# A nanobody against a Mucilaginibacter lipid-binding hydrolase

The surface this nanobody covers on a lipid-binding hydrolase from Mucilaginibacter consists of strands bearing hydrophobic and charged side chains, plus a loop containing histidine, tyrosine and proline. All structures and outcomes here are computed, and none has been checked by experiment.

Target sequence: MKNLKMTALLAFSILIITSCTKESPVCCALPYSPYISADKNGDNWHAVAAGLSISNDSLAIRGAQTEEQLIMRIKFNGTGHYDLQNKATFFTTVGQDVVTSEYGTDATAVNSLDITEYNAADNIIVGTYNLSLKKDSHYPNEAYPVSMKFVNGKFSVKLPK

Starting nanobody: QVQLVESGGGVVQAGGSLRLSCAASGSISGIYTPAWYRQAPGNVRRLVAAIGSKSGSTNYEDSVRGRFTISRDNAENTVSLQMNSLKPEDTAIYYCNVNARFYGGTLWPKSWGQGTQVTVSS

Predicted starting complex, target first:
Amino acid sequence: MKNLKMTALLAFSILIITSCTKESPVCCALPYSPYISADKNGDNWHAVAAGLSISNDSLAIRGAQTEEQLIMRIKFNGTGHYDLQNKATFFTTVGQDVVTSEYGTDATAVNSLDITEYNAADNIIVGTYNLSLKKDSHYPNEAYPVSMKFVNGKFSVKLPK
Amino acid sequence: QVQLVESGGGVVQAGGSLRLSCAASGSISGIYTPAWYRQAPGNVRRLVAAIGSKSGSTNYEDSVRGRFTISRDNAENTVSLQMNSLKPEDTAIYYCNVNARFYGGTLWPKSWGQGTQVTVSS
């Protein structure tokens, strides 16, 4: 029974090794988890992040909560600085359907995004952003602030296929 | 673009009621959010009420909440605004229009109809 014991020990060692490589699909199977966050008007803010293809080879970086959406549009050209004037919108809803407030860029302030990392193999970008947004005058309700500021903004999204 | 025609305006005493109607030339369901706006002389046009196409959720200007009710009839392609307890401050031209949402924000209407005048006498 020596050969059977040696075969069983080798098979057990092989199973452990193959379990680590095969059943360690952590490096192969863990899904990428995009994120977007900021301090929004002084409060911590997080949303579900996505990168979306829009017309003219533009990229939309979207953060969505149940009743809030942030959309930043850039023409992607690798790592670097991106001006977001007239390229960022934040809006609130009720029932995920009816807009209750909408914000565009304040032309008197800096609105920008930086892509600090680009993983071309996985099509992942990482970056930072800062926004100063102003409420659209069609929305008169004072329950919604006249300005919406995102500071210390951070994001990671996958570029769309 | 969907064409919209407003009707139902008129002169009414304070405390009275009016019902405005908006007829659309095409479907106002799906991504479209119908709304009523008003503009008093010398002021900007502001949202009065909006209604969602999926949820039936509503948004009202604070000064009309509890007095005005927006409703829609998808079979008739109409949007109505029931205005109760009218005040002189409600005097304005009332407009109906729609917005559409997309990833780049809200598509605001590029053109407006003539509207319907509401005049509330004290």
């Amino acid at each position: 029974m020596k050969n059977l014991k040696m075969t069983a020990l080798l098979a057990f060692s092989i199973l452990i090794i193959t379990s680590c490589t095969k059943e360690s699909p952590v490096c192969c199977a863990l899904p990428y988890s995009p994120y977007i966050s900021a301090d929004k008007n002084g409060d911590n803010w997080h949303a579900v992040a996505a990168g979306l293809s829009i017309s003219n080879d533009s990229l939309a970086i979207r953060g969505a909560q149940t009743e809030e959406q942030l959309i930043m549009r850039i023409k992607f050209n690798g790592t670097g600085h991106y001006d977001l004037q007239n390229k960022a919108t934040f809006f609130t809803t009720v029932g995920q359907d009816v807009v209750t407030s909408e914000y565009g860029t304040d032309a008197t302030a800096v609105n920008s995004l930086d892509i600090t990392e680009y993983n071309a193999a996985d099509n992942i970008i990482v970056g930072t952003y800062n926004l100063s947004l102003k409420k659209d005058s069609h929305y008169p309700n004072e329950a919604y602030p006249v300005s919406m500021k995102f500071v210390n903004g951070k994001f990671s999204v996958k570029l769309p296929k | 673009q969907v064409q919209l025609v407003e009707s139902g305006g008129g002169v009414v005493q304070a405390g009275g009621s009016l019902r405005l109607s908006c007829a659309a030339s095409g479907s106002i369901s799906g991504i479209y959010t119908p709304a009523w706006y008003r503009q008093a002389p010398g002021n900007v046009r502001r949202l009065v009420a909006a209604i969602g196409s999926k949820s039936g959720s509503t948004n009202y200007e604070d000064s009309v909440r509890g007095r005005f009710t927006i409703s829609r009839d998808n079979a008739e392609n109409t949007v109505s605004l029931q205005m109760n307890s009218l005040k002189p401050e409600d005097t304005a031209i009332y407009y109906c229009n729609v917005n559409a949402r997309f990833y780049g924000g809200t598509l605001w209407p590029k053109s407006w109809g003539q509207g319907t005048q509401v005049t509330v006498s004290s």

Numbering is sequential along each chain, and residues belong to the nanobody unless marked as the target's. Each design is compared with the parent sequence, the best so far.

## CDR2 and CDR3 against the strands

What follows from p.Ile51Trp + p.Gly52Phe + p.Ser55Tyr + p.Tyr103Trp? Ile51 and Gly52 graze target Val98, Ser55 meets target Gly95 and Asp97, and Tyr103 rests on target Leu52 and Arg62.

Result: The design ranks far worse. It cannot be placed reliably, perhaps because three bulky rings crowd CDR2.

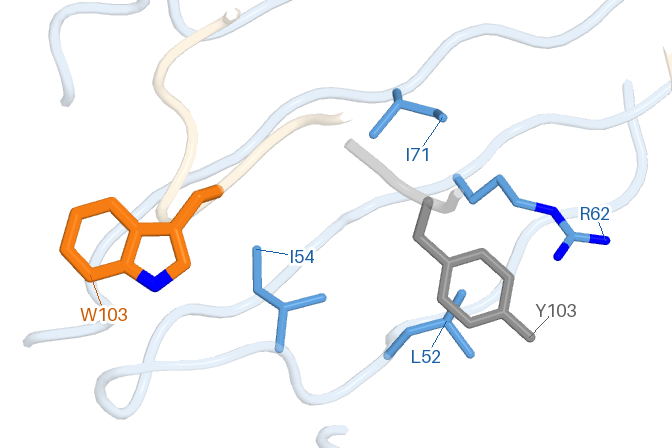
p.Tyr103Trp overlaid on the parent pose, old side chain gray and new orange, with target Leu52 and Arg62 in blue. Only one of the repeated predictions is pictured each time, with dashes for its possible hydrogen bonds; the text follows the consensus of the predictions, so the two can differ.

How does p.Ser53Thr + p.Thr106Leu + p.Leu107Arg + p.Lys110Arg fare? Only Ser53 has a consistent contact, a backbone hydrogen bond to target Asp97.

Result: Computed binding goes up, and this becomes the parent sequence. Thr53 merely brushes target Asp97 and Tyr103 leaves target Arg62, so contacts do not explain the gain.

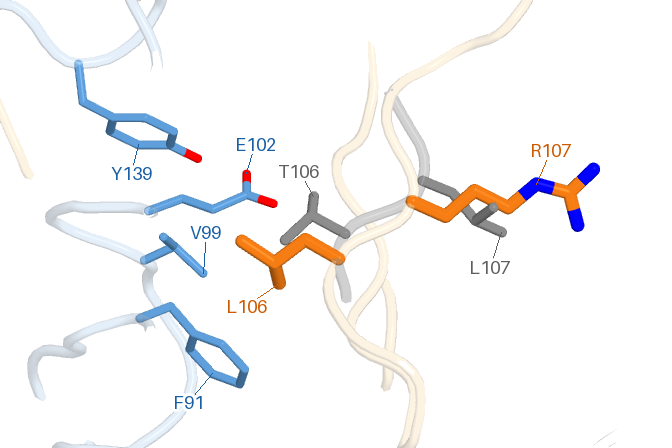
p.Thr106Leu + p.Leu107Arg with target Phe91 and Glu102.

What does p.Ile51Val + p.Ser55Asn + p.Thr58Gln + p.Arg101Lys do? Ser55 hydrogen-bonds to target Asp97 through backbone and side chain; the others touch little.

Result: Predicted affinity is lower. Asn55 bonds to the backbone of target Gly95 instead, possibly a poor exchange.

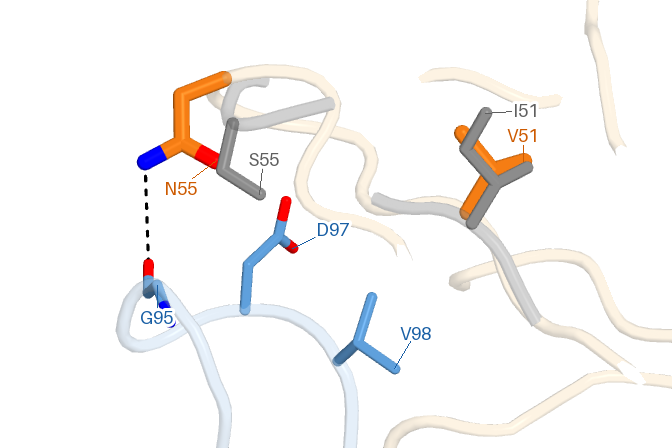
p.Ser55Asn + p.Ile51Val with target Gly95, Asp97 and Val98.

What about p.Gly52Lys + p.Arg101Phe + p.Tyr103Phe + p.Leu106Phe? Gly52 skims target Asp97 and Val98, Tyr103 skims target Ile54, and the others lack regular partners.

Result: The design underperforms heavily in silico. No dependable pose emerges; lysine may not fit at position 52.

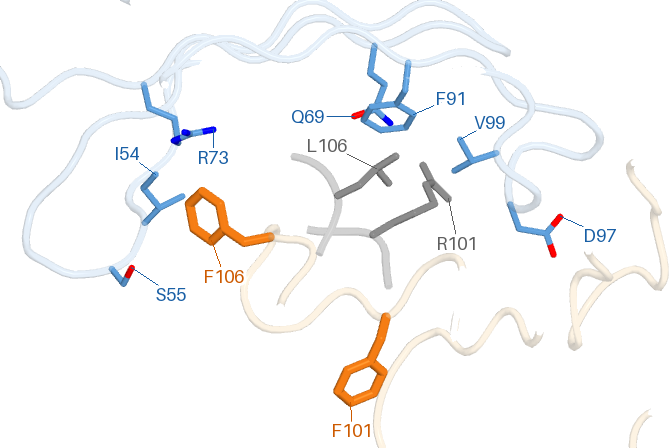
p.Leu106Phe + p.Arg101Phe overlaid on the parent pose, with target Ile54 and Phe91.

Leu106 has no lasting target contact here, so what does p.Leu106Asn change?

Result: The mutation is computed to be unfavorable. Asn106 just reaches target Glu102, while Tyr37 loses target His138, suggesting an indirect cost.

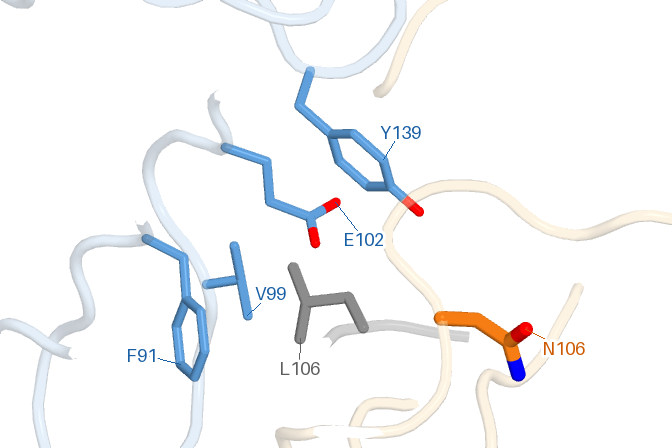
p.Leu106Asn with target Val99 and Glu102.

How does p.Ile51Phe + p.Ser55Thr + p.Asn99Thr + p.Gly105Leu compare? Ser55 and Asn99 hydrogen-bond to target Asp97 and Tyr139, respectively; the others make glancing contacts.

Result: It ranks worse. Thr55 keeps its hydrogen bonds, Thr99 meets target Val99 and Leu105 meets target Ile71. However, the pose shifts, and losing the bond to target Tyr139 and Ser57's contact with target Val94 may outweigh these gains.

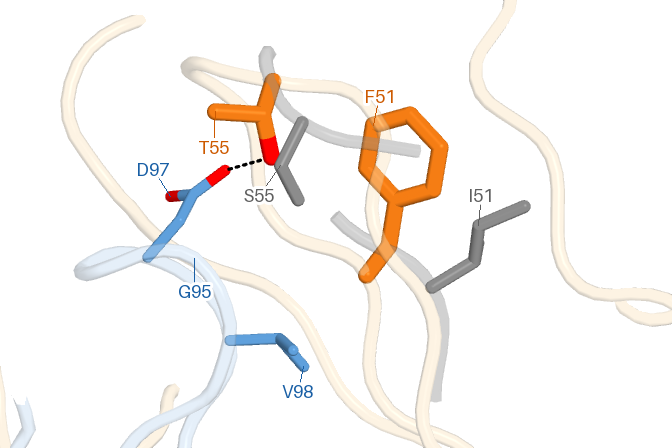
p.Ser55Thr + p.Ile51Phe with target Asp97 and Val98.

What comes of the charge reversal p.Arg101Asp, where arginine has no regular target partner?

Result: Computed binding is about unchanged. Aspartate finds no partner either, so charge here seems to matter little in this parent sequence, which is retained.

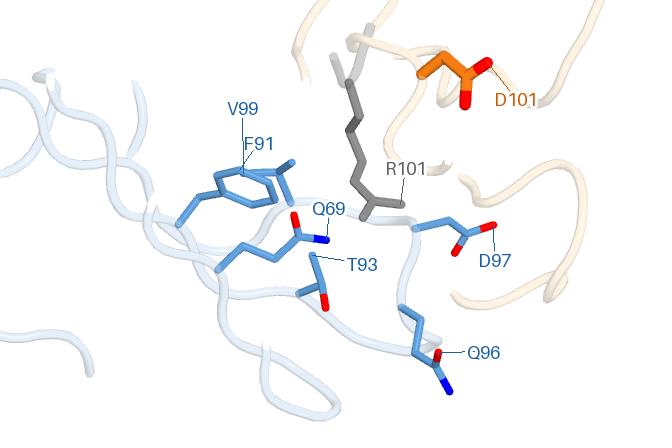
p.Arg101Asp with target Phe91 and Asp97.

What happens when p.Tyr103Phe removes the hydroxyl from a ring that grazes target Ile54?

Result: Computed binding goes down. Phe103 settles against target Leu52 and Ile54, but Tyr37 parts from target His138, which may offset the added packing.

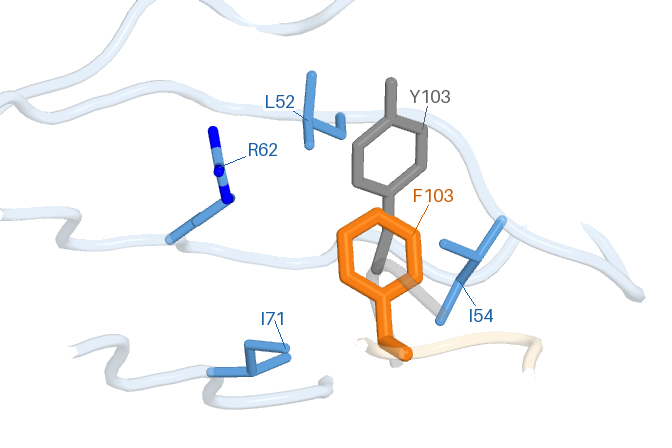
p.Tyr103Phe with target Leu52 and Ile54.

Where does p.Ser55Val + p.Thr58Ala + p.Asn59Phe + p.Tyr103Leu rank? Ser55 holds target Gly95 and Asp97, Asn59 lies against target Thr100, and the others touch lightly.

Result: It ranks worse. Phe59 covers target Val94 and Thr100, but Val55, lacking a hydroxyl, disengages. New bonds from Thr53 and Ser57 to target Asp97 apparently do not compensate.

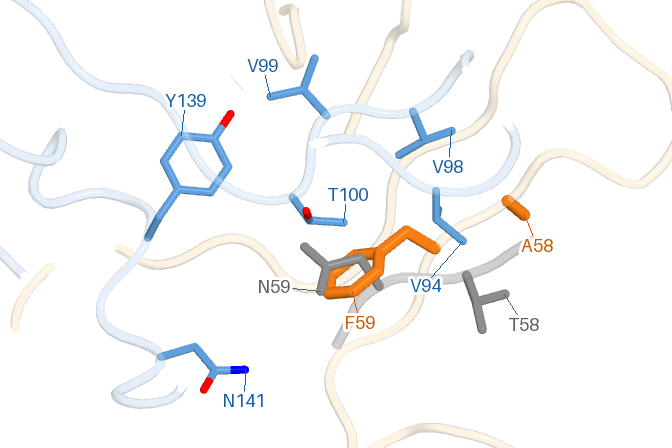
p.Asn59Phe + p.Thr58Ala with target Val94 and Thr100.

What is the effect of p.Gly52Tyr + p.Thr53Leu + p.Asn99Ser + p.Phe102Met? Gly52 and Thr53 brush target Asp97, Asn99 bonds to target Tyr139, and Phe102 is unengaged.

Result: Predicted affinity is far lower. The placement is uncertain, and bulk at position 52 is again a suspect.

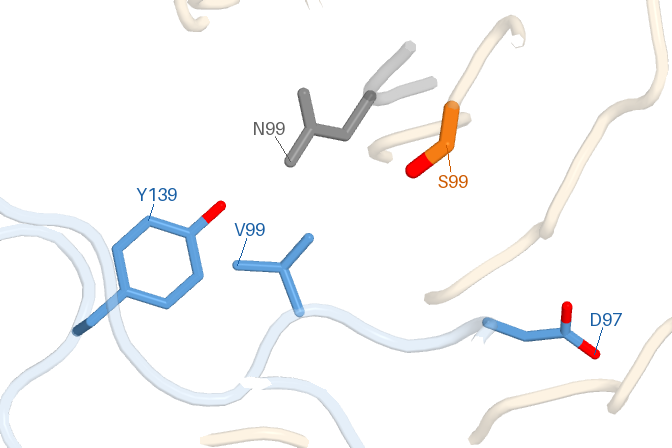
p.Asn99Ser with target Val99 and Tyr139.

## Around target Val94 and Glu102

Ser57 sits against target Val94, so how does p.Ser57Ala fare?

Result: It outperforms the parent sequence in silico and is carried forward. Ala57 keeps the contact, and its methyl group probably suits the nonpolar valine better than a hydroxyl does.

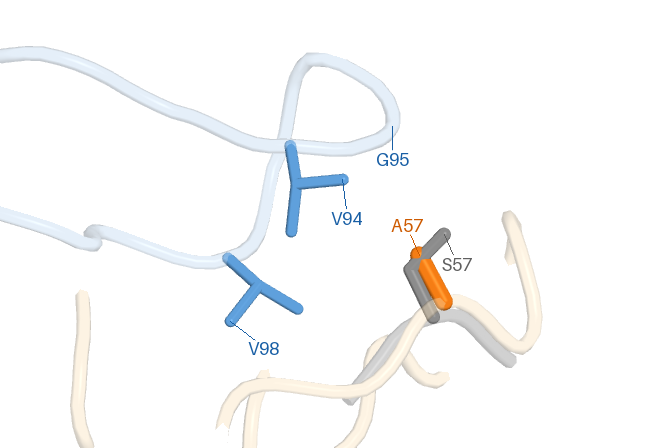
p.Ser57Ala with target Val94.

What does p.Leu106Pro do, now that leucine grazes target Glu102?

Result: The design underperforms in silico. Pro106 nestles against target Phe91, Val99 and Glu102, so contacts do not explain the drop; proline may constrain the loop awkwardly.

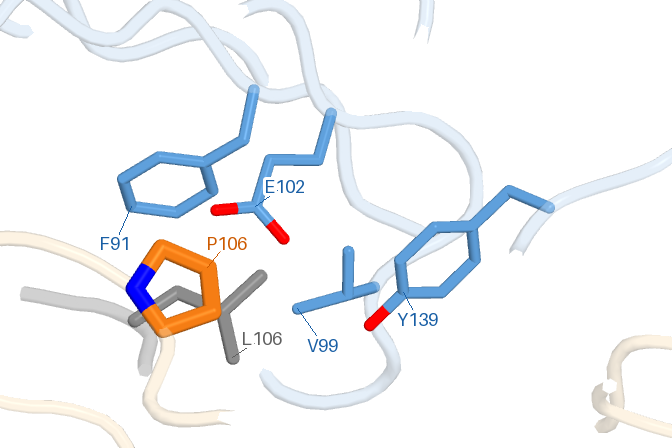
p.Leu106Pro with target Phe91, Val99 and Glu102.

And p.Leu106His, replacing that same leucine near target Glu102?

Result: Computed binding goes down sharply. His106 meets target Val99 and hydrogen-bonds to target Glu102. The cost may lie elsewhere: Tyr60 and Asp62 lose backbone bonds to target Asn141, and Asp62 nears the like charge of target Glu142.

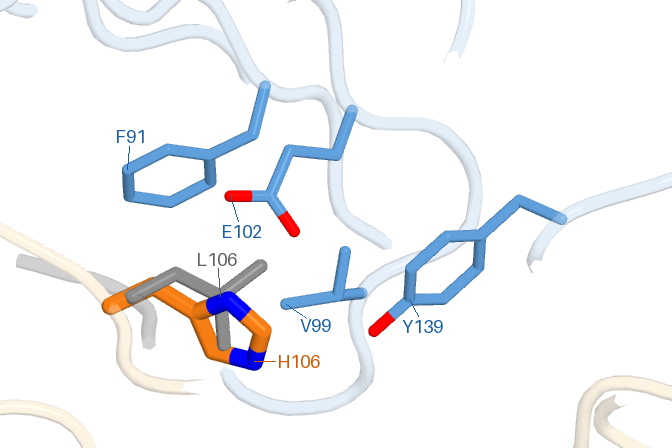
p.Leu106His with target Val99 and Glu102.

## The CDR3 and CDR2 margins

What follows from p.Trp108Leu? Trp108 began against target His138 and Tyr139 but has no persistent contact in the parent sequence.

Result: Predicted affinity is higher, and the mutation is kept. Leu108 has no persistent contact either; the smaller side chain may let CDR3 settle differently.

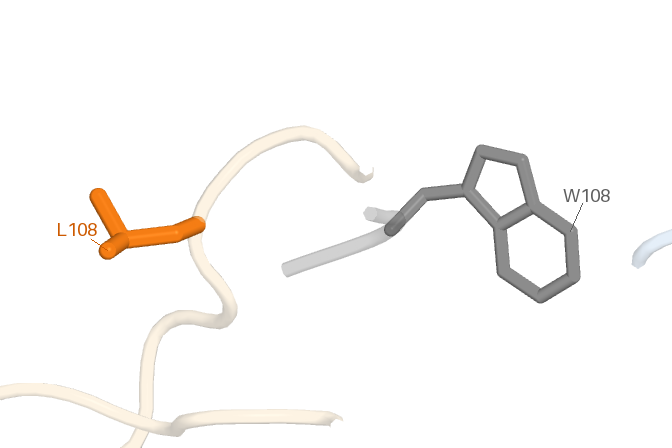
p.Trp108Leu, with the old binder overlaid on the new pose.

How does p.Lys54Arg compare, where lysine only skims target Asp97?

Result: It is computed to be unfavorable. Arg54 gains a backbone hydrogen bond to target Asp97 and Trp112 reaches target His138, leaving the decline unexplained.

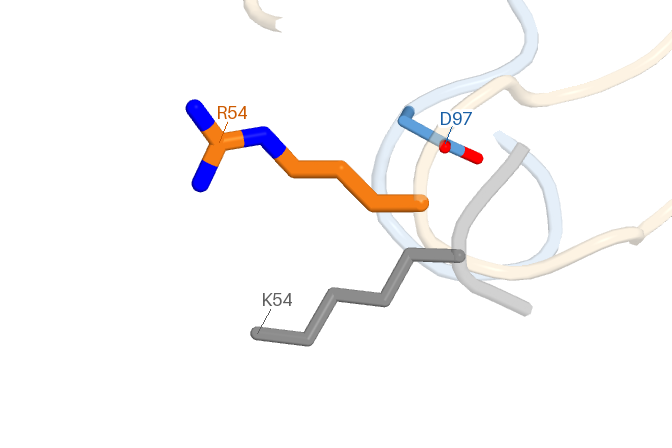
p.Lys54Arg with target Asp97.

What about p.Gly52Tyr + p.Ala57Arg + p.Asn59Gln + p.Gly105Glu? Ala57 rests on target Val94 and Asn59 on target Thr100, while both glycines make faint contacts.

Result: The design ranks far worse. No trustworthy pose is found, plausibly because positions 52 and 57 have little room.

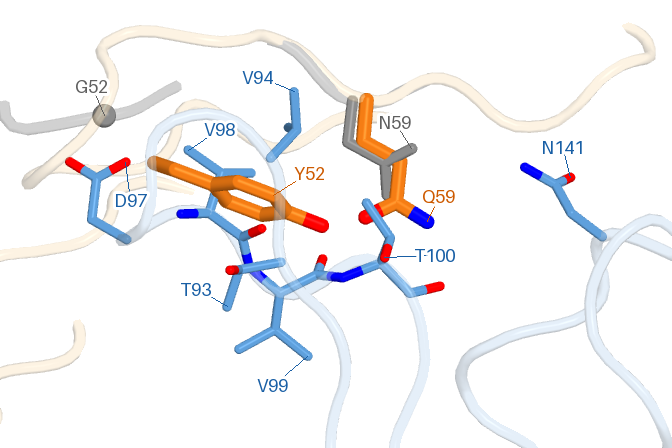
p.Asn59Gln + p.Gly52Tyr overlaid on the parent pose, with target Val98 and Thr100.

What does p.Lys54Tyr + p.Thr58Ile + p.Arg101His + p.Leu106Gln change? Lys54 and Thr58 touch lightly. Arg101 now lies on target Phe91 and forms a salt bridge with target Glu102, while Leu106 presses against target Ile54 and Arg73.

Result: Predicted affinity is much lower. His101 disengages, Gln106 hydrogen-bonds to target Ser55, and Tyr60 and Asp62 release target Asn141. Losing the salt bridge and leucine's packing probably contributes.

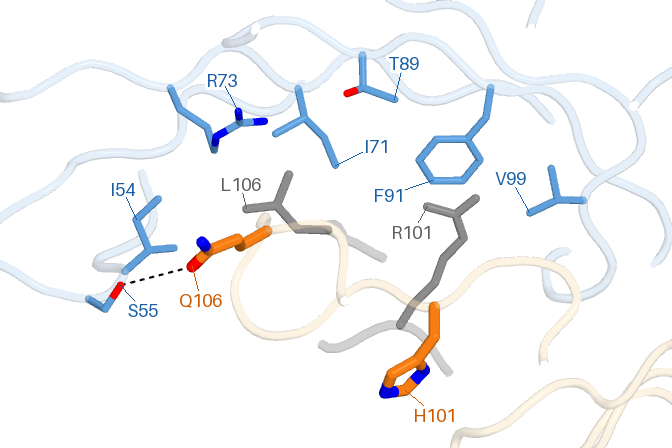
p.Leu106Gln + p.Arg101His with target Ile54, Ser55, Arg73 and Phe91.

How does p.Gly105Thr fare, where glycine brushes target Ile71 and Phe91?

Result: It ranks about the same, and the parent sequence stays. Thr105 leans on target Ile71, suggesting there is room but little to gain.

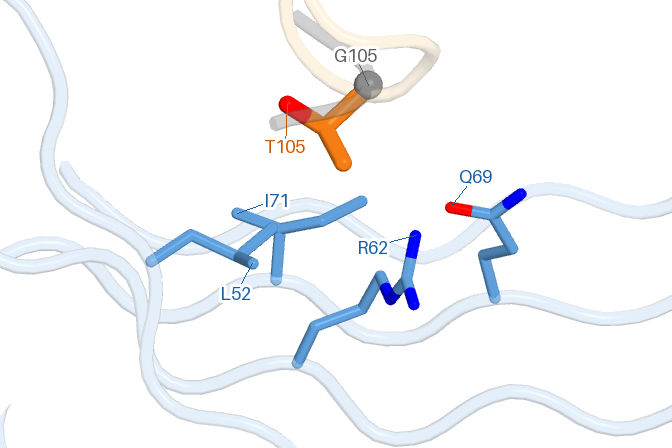
p.Gly105Thr with target Ile71.

## The whole interface

The best design carries p.Ser53Thr + p.Ser57Ala + p.Thr106Leu + p.Leu107Arg + p.Trp108Leu + p.Lys110Arg. It ranks far better than the start, with a confidently predicted interface.

Final nanobody: QVQLVESGGGVVQAGGSLRLSCAASGSISGIYTPAWYRQAPGNVRRLVAAIGTKSGATNYEDSVRGRFTISRDNAENTVSLQMNSLKPEDTAIYYCNVNARFYGGLRLPRSWGQGTQVTVSS

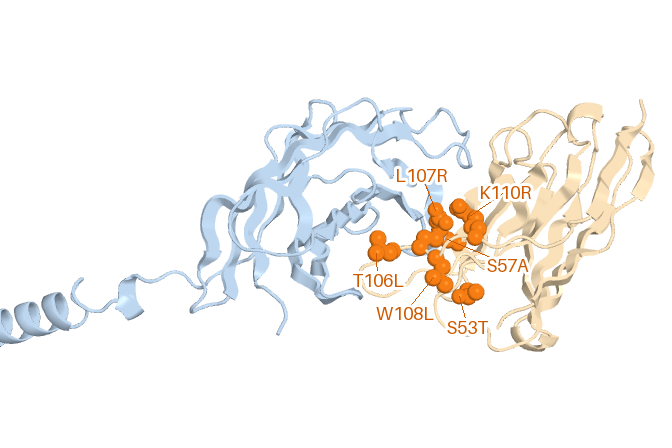
The final complex, target pale blue and binder pale orange, with mutated side chains as orange spheres.

In CDR2, the predictions favor small residues: glycine at 52, serine at 55 to hydrogen-bond with target Asp97, and alanine at 57 against target Val94. In CDR3, the favored design pairs Arg101 and Arg107 with target Glu102, sets nonpolar Leu106 against target Ile54 and Arg73, and has leucine instead of tryptophan at 108. The framework grips the target loop, with Tyr37, Arg45 and Leu47 at target His138, Arg46 and Glu61 at target Pro140, and Tyr60 and Asp62 at target Asn141.

The predictions argue against bulk at 52 and against replacing Ser55, although neither was tested alone. They also disfavor polar residues or proline at 106, and extra CDR3 contacts that come at the expense of the framework's hold on the target loop.